# Redesigning a nanobody against a Bacteroidales DUF4406 protein

The target was a DUF4406 domain-containing protein from Bacteroidales, possibly a single domain of it: MKIYISLPISGHDIEQVEARCIFTAAMLQEQGHTPISPLELDHRDPEDYEAVIGTDITALLCCDAVYFCKDWETSRGCRLEYQAAKIYGKEIILEQ

The starting nanobody, numbered sequentially rather than by an antibody scheme: QVQLVESGGGLVQPRGSLRLSCAASGFSFIPPEMSWYRQAPGKEREMVSTIRISSGDTNYSDSVKGRFTISRDNAKNTVYLHMNSLKPEDTAVYYCNAKTRLRNPWGQGTQVTVSS

Folding the sequences together gives this model.
């Protein structure tokens, strides 16, 4: 499956966000999936939040499933991605 | 540790040519945008050229269009600036920049001096 990775980014330590995203992508690849990381997307203006979330939602809607990392509920972006996944019938996978 | 290292600067005569290189290392993901900037003494740093890795799209400042070409080698994580028809006005420190979702690092710069 093509799986979008949803994780808290804003207000978090950059190295920890990158490490979590790399680890999650590697795990999904080992399971035979194609991970889609928000950190790899071509955000033309990374400081423009509206444009960033729009690009992220577009990528999510092109996936089969969404993988929600721990503490996703604390992030506005992850909560938006969860609703998009529900509304558009994407498979929802929650990190244990 | 993300790192950008410029090389290829030097002293060159007018109408001469140089190729600058920017080697990228330590990135967890290939940066979607890499750019060259320059700063002449007493002036603000200005954009010279940008390349978007995914599309290959390039952009140039008006002052360098037709003379400079940006290119990339994804296998080496390296971006080049091919500079032709150099003028004394091109004298500056040239900086490499990468822009990712979370990081916007700069290289240390390489000096280009075009003799007058």
């Amino acid at each position: 499956m093509k799986i979008y990775i949803s994780l808290p980014i804003s207000g978090h330590d950059i190295e920890q966000v990158e490490a979590r995203c790399i680890f999650t992508a590697a795990m999904l690849q080992e399971q035979g999936h194609t991970p889609i990381s928000p950190l790899e997307l071509d955000h033309r203006d990374p400081e423009d939040y509206e444009a960033v979330i729009g690009t992220d939602i577009t990528a999510l809607l092109c996936c089969d499933a969404v993988y929600f990392c721990k503490d996703w509920e604390t992030s506005r972006g992850c909560r938006l991605e969860y609703q998009a996944a529900k509304i558009y019938g994407k498979e929802i996978i929650l990190e244990q | 540790q993300v790192q950008l290292v410029e090389s290829g600067g030097g002293l060159v005569q007018p109408r001469g040519s140089l190729r600058l290189s920017c080697a990228a290392s330590g990135f967890s993901f290939i940066p979607p945008e890499m750019s060259w900037y320059r700063q002449a003494p007493g002036k603000e740093r200005e954009m010279v050229s940008t390349i978007r890795i995914s599309s290959g799209d390039t952009n140039y400042s008006d002052s360098v269009k037709g003379r400079f070409t940006i290119s990339r080698d994804n296998a080496k994580n390296t971006v080049y600036l091919h500079m032709n028809s150099l003028k004394p006005e091109d004298t500056a420190v040239y900086y490499c920049n990468a822009k990712t979702r979370l990081r916007n690092p700069w290289g240390q710069g390489t000096q280009v001096t075009v003799s007058s």

All structures and shifts in binding were computed, and none was checked by experiment.

## The target's Glu40–Glu47 loop

Round 1 tried P32F/E33R/S54K/K99R. Binder Pro32 had rested on target Asp42, Glu33 had grazed Arg44, Ser54 had hydrogen-bonded to Asp42, and Lys99 had lain against Pro46. The changes likely made a tighter binder, which became the template. Phe32 spread across target Asp42, His43 and Pro46, Lys54 hydrogen-bonded to the Glu40 backbone, and Arg99 added a salt bridge to Glu47, while Arg33 stayed peripheral. Unchanged binder Arg101 gained hydrogen bonds to target His43 and the Pro38 backbone. A broader ring and more positive charge plausibly suited this acidic loop.

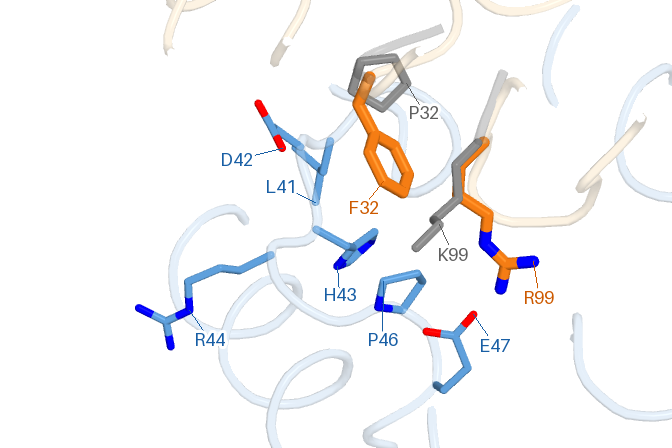
P32F and K99R near target Asp42, His43, Pro46 and Glu47, with old side chains gray, new ones orange and target residues blue. Throughout, dashed lines are the polar contacts of just the one model drawn; the discussion ignores those that don't recur across predictions.

Round 2 tested R52K/K54Y/R99F/R101M. Binder Arg52, Arg99 and Arg101 had formed salt bridges with target Asp42, Glu47 and Asp56, respectively, and Lys54 had held the Glu40 backbone. Introducing these changes sharply lowered predicted affinity. No reliable pose emerged, though stripping positive charge from this face was a plausible cause.

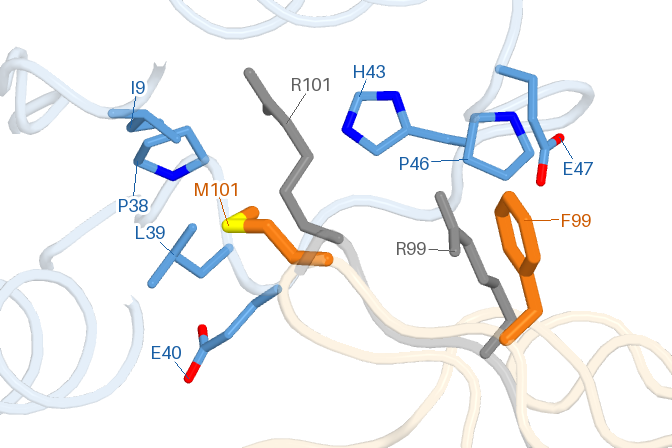
R101M and R99F, overlaid on the earlier design's pose, near target Leu39, His43 and Glu47.

Round 3 combined F29Y/F32A/K54F/R99H. Binder Phe29 had nestled among target Glu18, Cys21, Ile22, Leu39 and Glu40, while Phe32, Lys54 and Arg99 had lined the loop. Here computed binding fell steeply. The binder's placement was uncertain, but alanine could hardly cover what a phenyl ring had, and mostly neutral histidine would pair poorly with target Glu47.

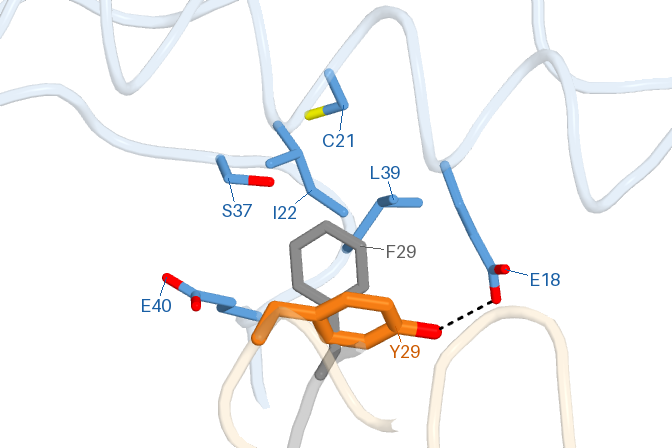
F29Y beside target Glu18, Cys21, Ile22 and Leu39.

## Around target Leu39 and His43

Round 4 made S28N/F29Y/R52G/R101L. Binder Ser28 had brushed target Glu18 and Ile22, Phe29 had sat between helix and loop, Arg52 had paired with Asp42, and Arg101 had bonded to Pro38, His43 and Asp56. The model suggested lower affinity than the template's. Asn28 gained a hydrogen bond to target Glu18, but Tyr29 lost Cys21 and Ile22, and Gly52 made no lasting contact. Leu101 touched target Leu39, His43 and Val52 without arginine's polar bonds. Those losses probably outweighed the gain.

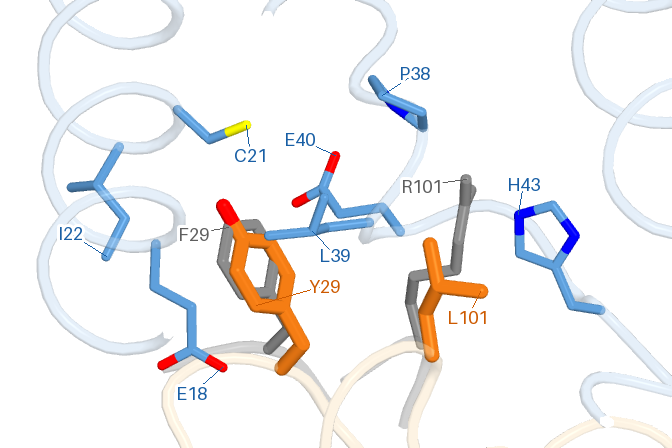
F29Y and R101L near target Cys21, Ile22, Leu39 and His43.

Round 5 brought F32Q/R99L/R101K. Binder Phe32 and Arg99 had shared target Pro46, and Arg101 had reached Asp56. These changes likely made a much looser binder. The complex could not be modelled with confidence. Lysine kept the charge at 101 but lacked arginine's branched hydrogen-bonding head, which may have compounded the other losses.

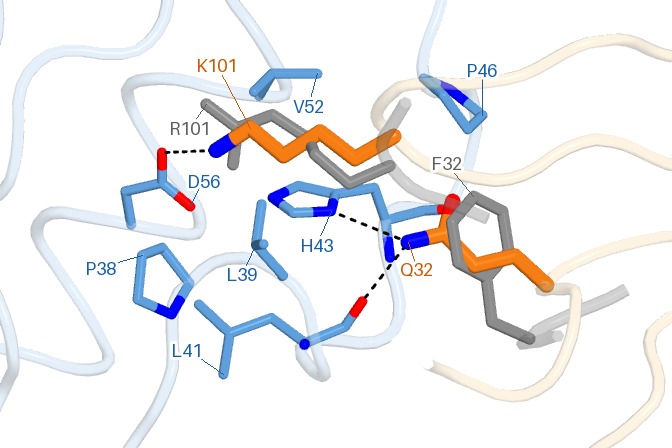
R101K and F32Q near target Pro38, His43, Pro46 and Asp56.

Round 6 tried F32Q/R33L/R103K. Binder Phe32 had covered target Asp42, His43 and Pro46, Arg33 had skimmed Arg44 and Pro46, and Arg103 had touched Ile14 and paired with Glu18. Introducing the set lowered expected affinity. Gln32 bonded to the target's Leu41 backbone but left His43 and Pro46, Leu33 lost contact, and Lys103 paired with both Glu15 and Glu18. Binder Arg99 also lost its salt bridge and Arg101 its hydrogen bonds, suggesting a weakened hold on the loop.

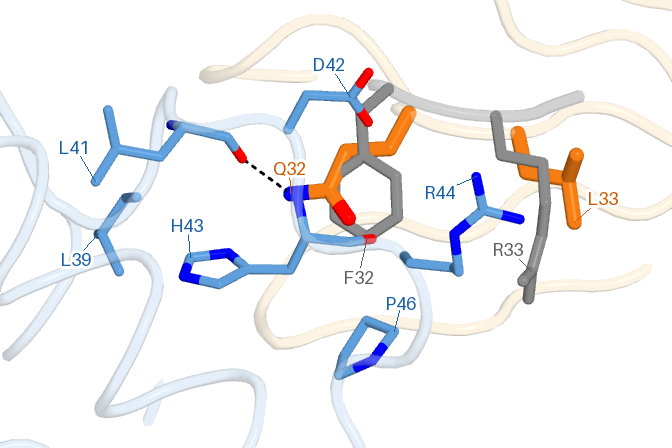
F32Q and R33L near target Leu41, His43, Arg44 and Pro46.

Round 7 tested F32Y/K54S/R99K. Binder Phe32 had lain along the loop, Lys54 had bonded to target Glu40, and Arg99 had paired with Glu47. Here predicted binding dropped. Ser54 returned to target Asp42, and Lys99 kept Pro46 but missed Glu47, perhaps for want of reach. Tyr32 retained the ring's packing and hydrogen-bonded to target His43, while binder Arg101 lost its own bond there, so the two may have competed.

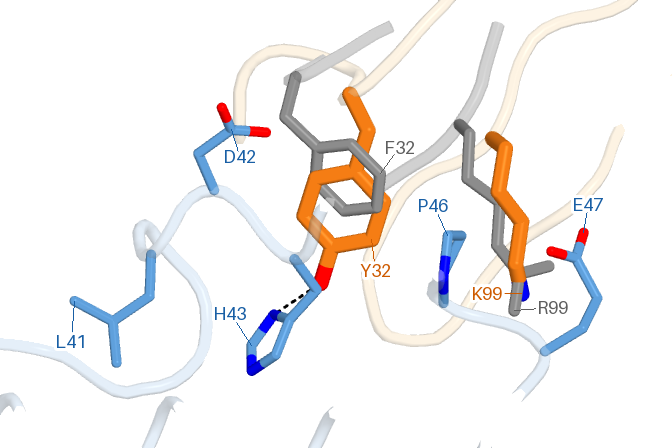
F32Y and R99K near target His43, Pro46 and Glu47.

## CDR3 and the target helix at Ile14

Round 8 made S28N/F32Y/R52M/L102Y. Binder Leu102 had fitted against target Ile14, Val17 and Leu39, Ser28 had grazed the helix, and Phe32 and Arg52 had met Asp42 and His43. The model suggested far lower affinity. It gave no trustworthy arrangement, though tyrosine may have been too bulky and polar for leucine's hydrophobic patch.

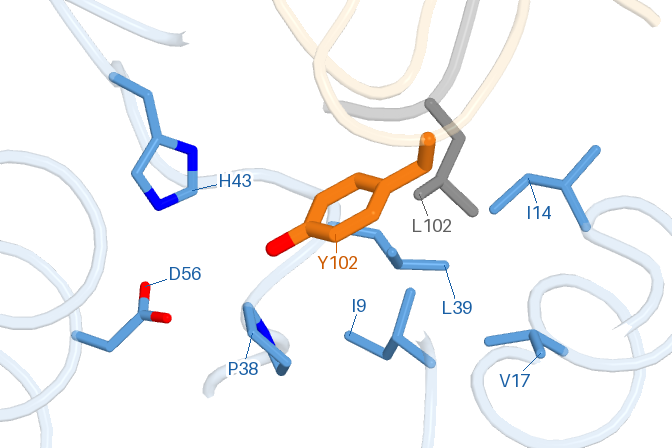
L102Y near target Ile14, Val17 and Leu39.

Round 9 combined S28L/F32Y/R99F/L102I. Binder Ser28 had been marginal, Phe32 and Arg99 had flanked target Pro46, and Leu102 had occupied the Ile14 patch. The result was likely a far looser binder, with no well-defined pose. Phe99 could not form a salt bridge, so even the mild-looking isoleucine swap could not be judged separately.

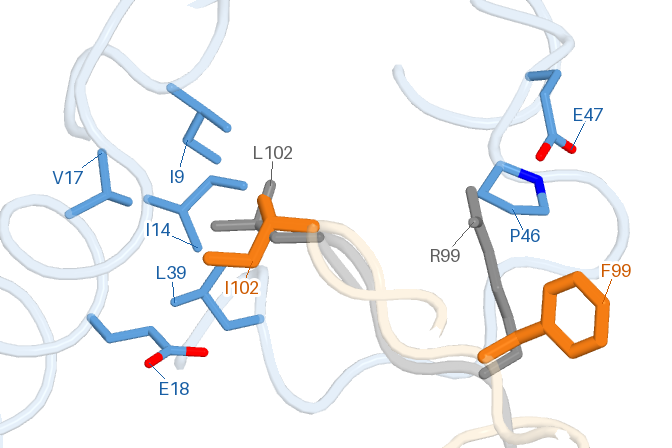
L102I and R99F near target Ile14, Val17, Pro46 and Glu47.

Round 10 tried I30N/F32Y/R99E/N104S. Binder Ile30 and Asn104 had made no consistent target contact, whereas Phe32 had covered target His43 and Arg99 had paired with Glu47. Introducing these changes greatly reduced computed affinity. The geometry was unresolved, but Glu99 would be expected to repel target Glu47.

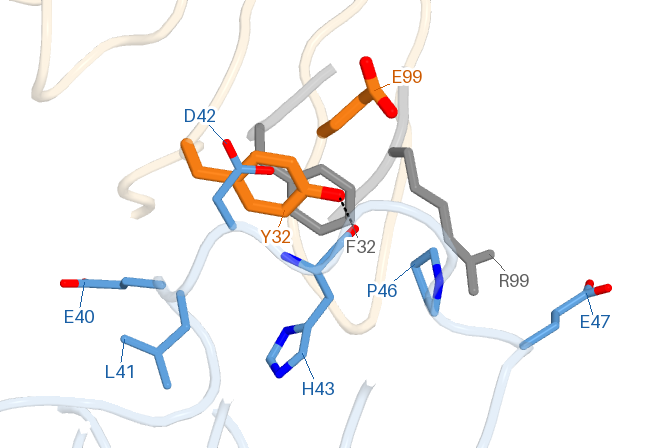
F32Y and R99E near target His43, Pro46 and Glu47.

Round 11 tested S28N/R33K/R103Y. Binder Ser28 and Arg33 had made only glancing contacts, while Arg103 had leaned on target Ile14 and paired with Glu18. Here predicted binding fell heavily. No dependable pose was found, though losing the positive charge beside target Glu15 and Glu18 seemed a reasonable suspect.

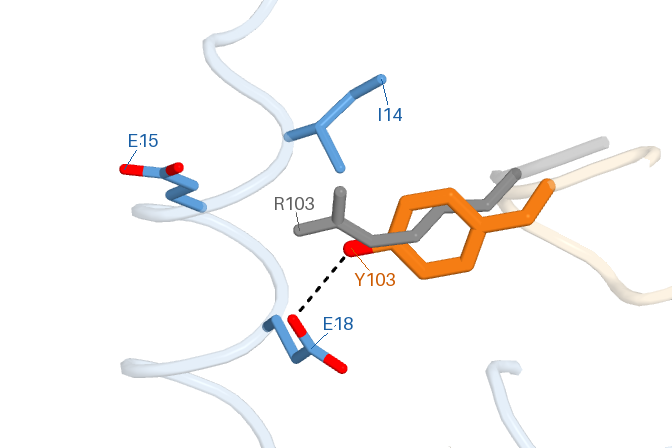
R103Y beside target Ile14, Glu15 and Glu18.

## CDR2 and the surroundings of target Arg44

Round 12 made S28P/R52W/K54R. Binder Ser28 had brushed the helix, Arg52 had bonded to target Asp42 and the His43 backbone, and Lys54 had held the Glu40 backbone. The model suggested higher affinity, and this became the template. Pro28 rested on target Glu18, Trp52 lay against Arg44, and Arg54 kept the Glu40 bond while also touching Asp42. Target Arg44 gained a salt bridge from binder Asp57 and a backbone hydrogen bond from Arg33. Replacing a positive side chain with an aromatic face may have helped accommodate that arginine.

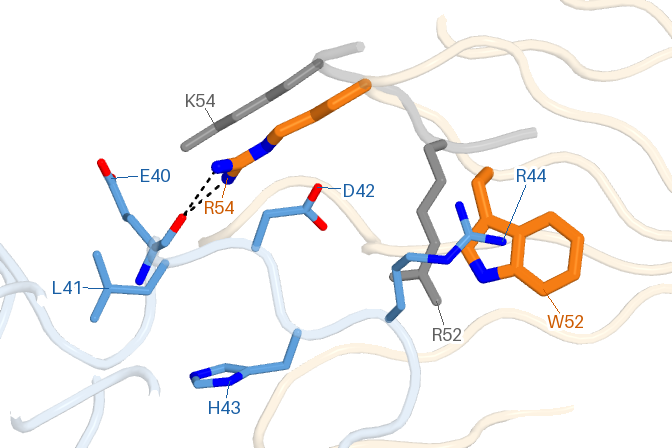
R52W and K54R near target Glu40, Asp42 and Arg44.

Round 13 combined F29L/F32L/R99L/R101Q. The binder's phenylalanines had covered target Cys21, Ile22 and much of the loop, and its arginines had paired with Glu47 and Asp56. These changes likely gave a much looser binder than the new template. Its position was unclear, but smaller hydrophobic faces and missing charges could both have contributed.

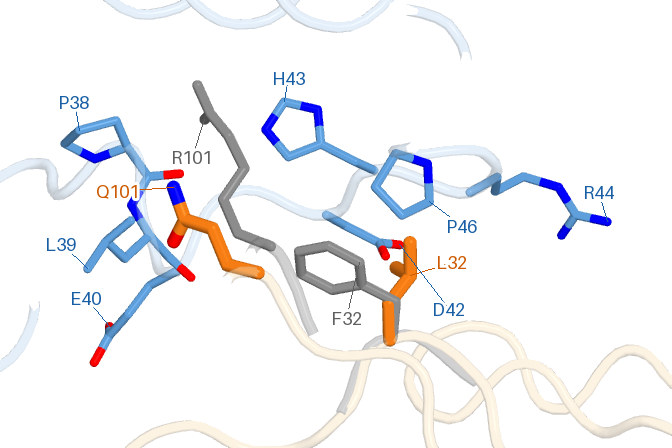
R101Q and F32L, overlaid on the earlier design's pose, near target Pro38, His43 and Pro46.

Round 14 tried P28T/F32Y/W52R. Binder Pro28 had touched target Glu18, Phe32 had stretched from Leu41 to Pro46, and Trp52 had rested on Arg44. Introducing them lowered modelled affinity. Thr28 met target Ile22, and Arg52 regained Asp42, but binder Arg33 lost its bond to the target's Arg44 backbone. Tyr32 again bonded to target His43 as binder Arg101 let go, supporting the idea of competition.

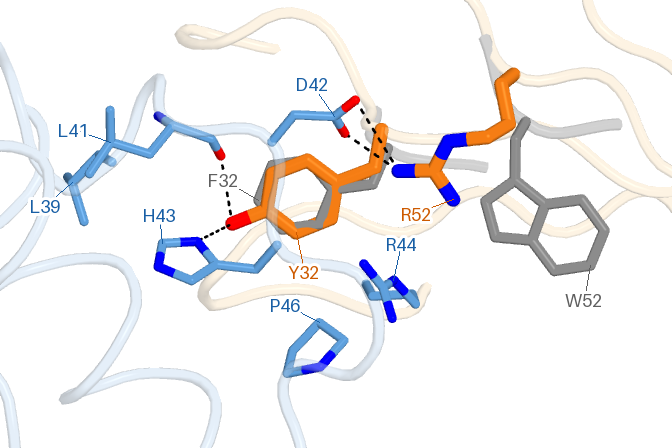
F32Y and W52R near target Asp42, His43 and Arg44.

Round 15 tested F32L/D57R/R99N/R103T. Binder Phe32 had covered the loop, and Asp57, Arg99 and Arg103 had paired with target Arg44, Glu47 and Glu18. Here expected binding dropped sharply. No convincing complex formed in the model, but those salt bridges were no longer possible, and Arg57 may have repelled target Arg44.

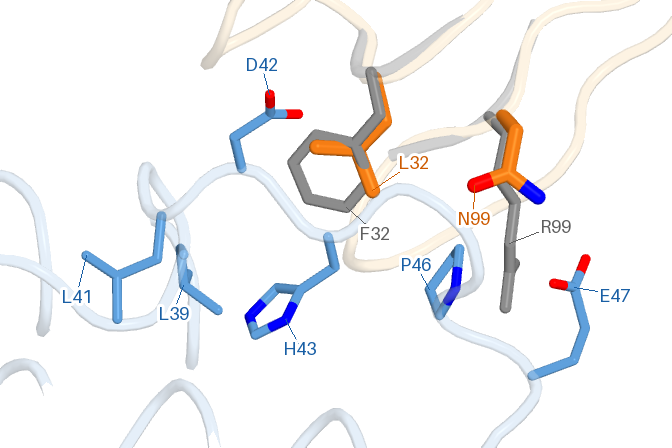
F32L and R99N, overlaid on the earlier design's pose, near target His43, Pro46 and Glu47.

Round 16 made F32T/R33H/R54Y/T100I. Binder Phe32 had spanned the loop, Arg33 had bonded to target Arg44 and Glu47, Arg54 had engaged Glu40 and Asp42, and Thr100 had skimmed Pro46. The model suggested much lower affinity. The pose was ambiguous, though losing the large ring and positive charges plausibly hurt.

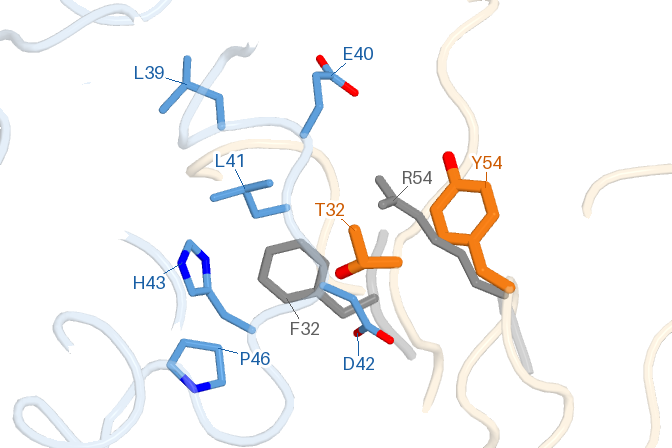
F32T and R54Y near target Glu40, Asp42, His43 and Pro46.

## What this target wants

The best design came from round 12 and carried S28P/P32F/E33R/R52W/S54R/K99R. It was predicted to bind far better than the start, with moderate confidence in its interface.

Its sequence: QVQLVESGGGLVQPRGSLRLSCAASGFPFIPFRMSWYRQAPGKEREMVSTIWIRSGDTNYSDSVKGRFTISRDNAKNTVYLHMNSLKPEDTAVYYCNARTRLRNPWGQGTQVTVSS

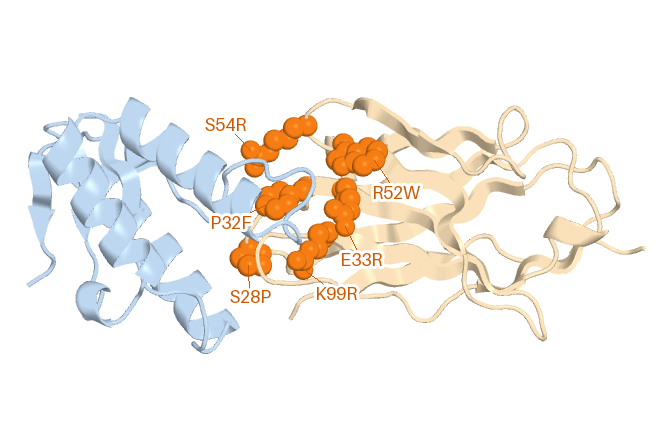
The final complex, with the target pale blue, the binder pale orange and side chains that differ from the start as orange spheres.

Every round changed several residues, so individual preferences remained inferences. The predictions favored hydrophobic contacts surrounded by complementary charges. On the binder, that meant Phe29 against target Cys21, Ile22 and Leu39, Phe32 along the loop, and Leu102 against Ile14, Val17 and Leu39, with Pro28 at the edge on Glu18.

They favored binder arginines at 33 and 99 for target Glu47, at 54 for Glu40 and Asp42, at 101 for Pro38, His43 and Asp56, and at 103 for Glu18. Target Arg44 was the exception on this acidic surface, and was best served by binder Trp52 and Asp57.

The predictions disfavored sets that shrank or added a hydroxyl to either binder phenylalanine, replaced Leu102, Arg99 or Arg101, removed the charge at 103, or put a positive charge at 57.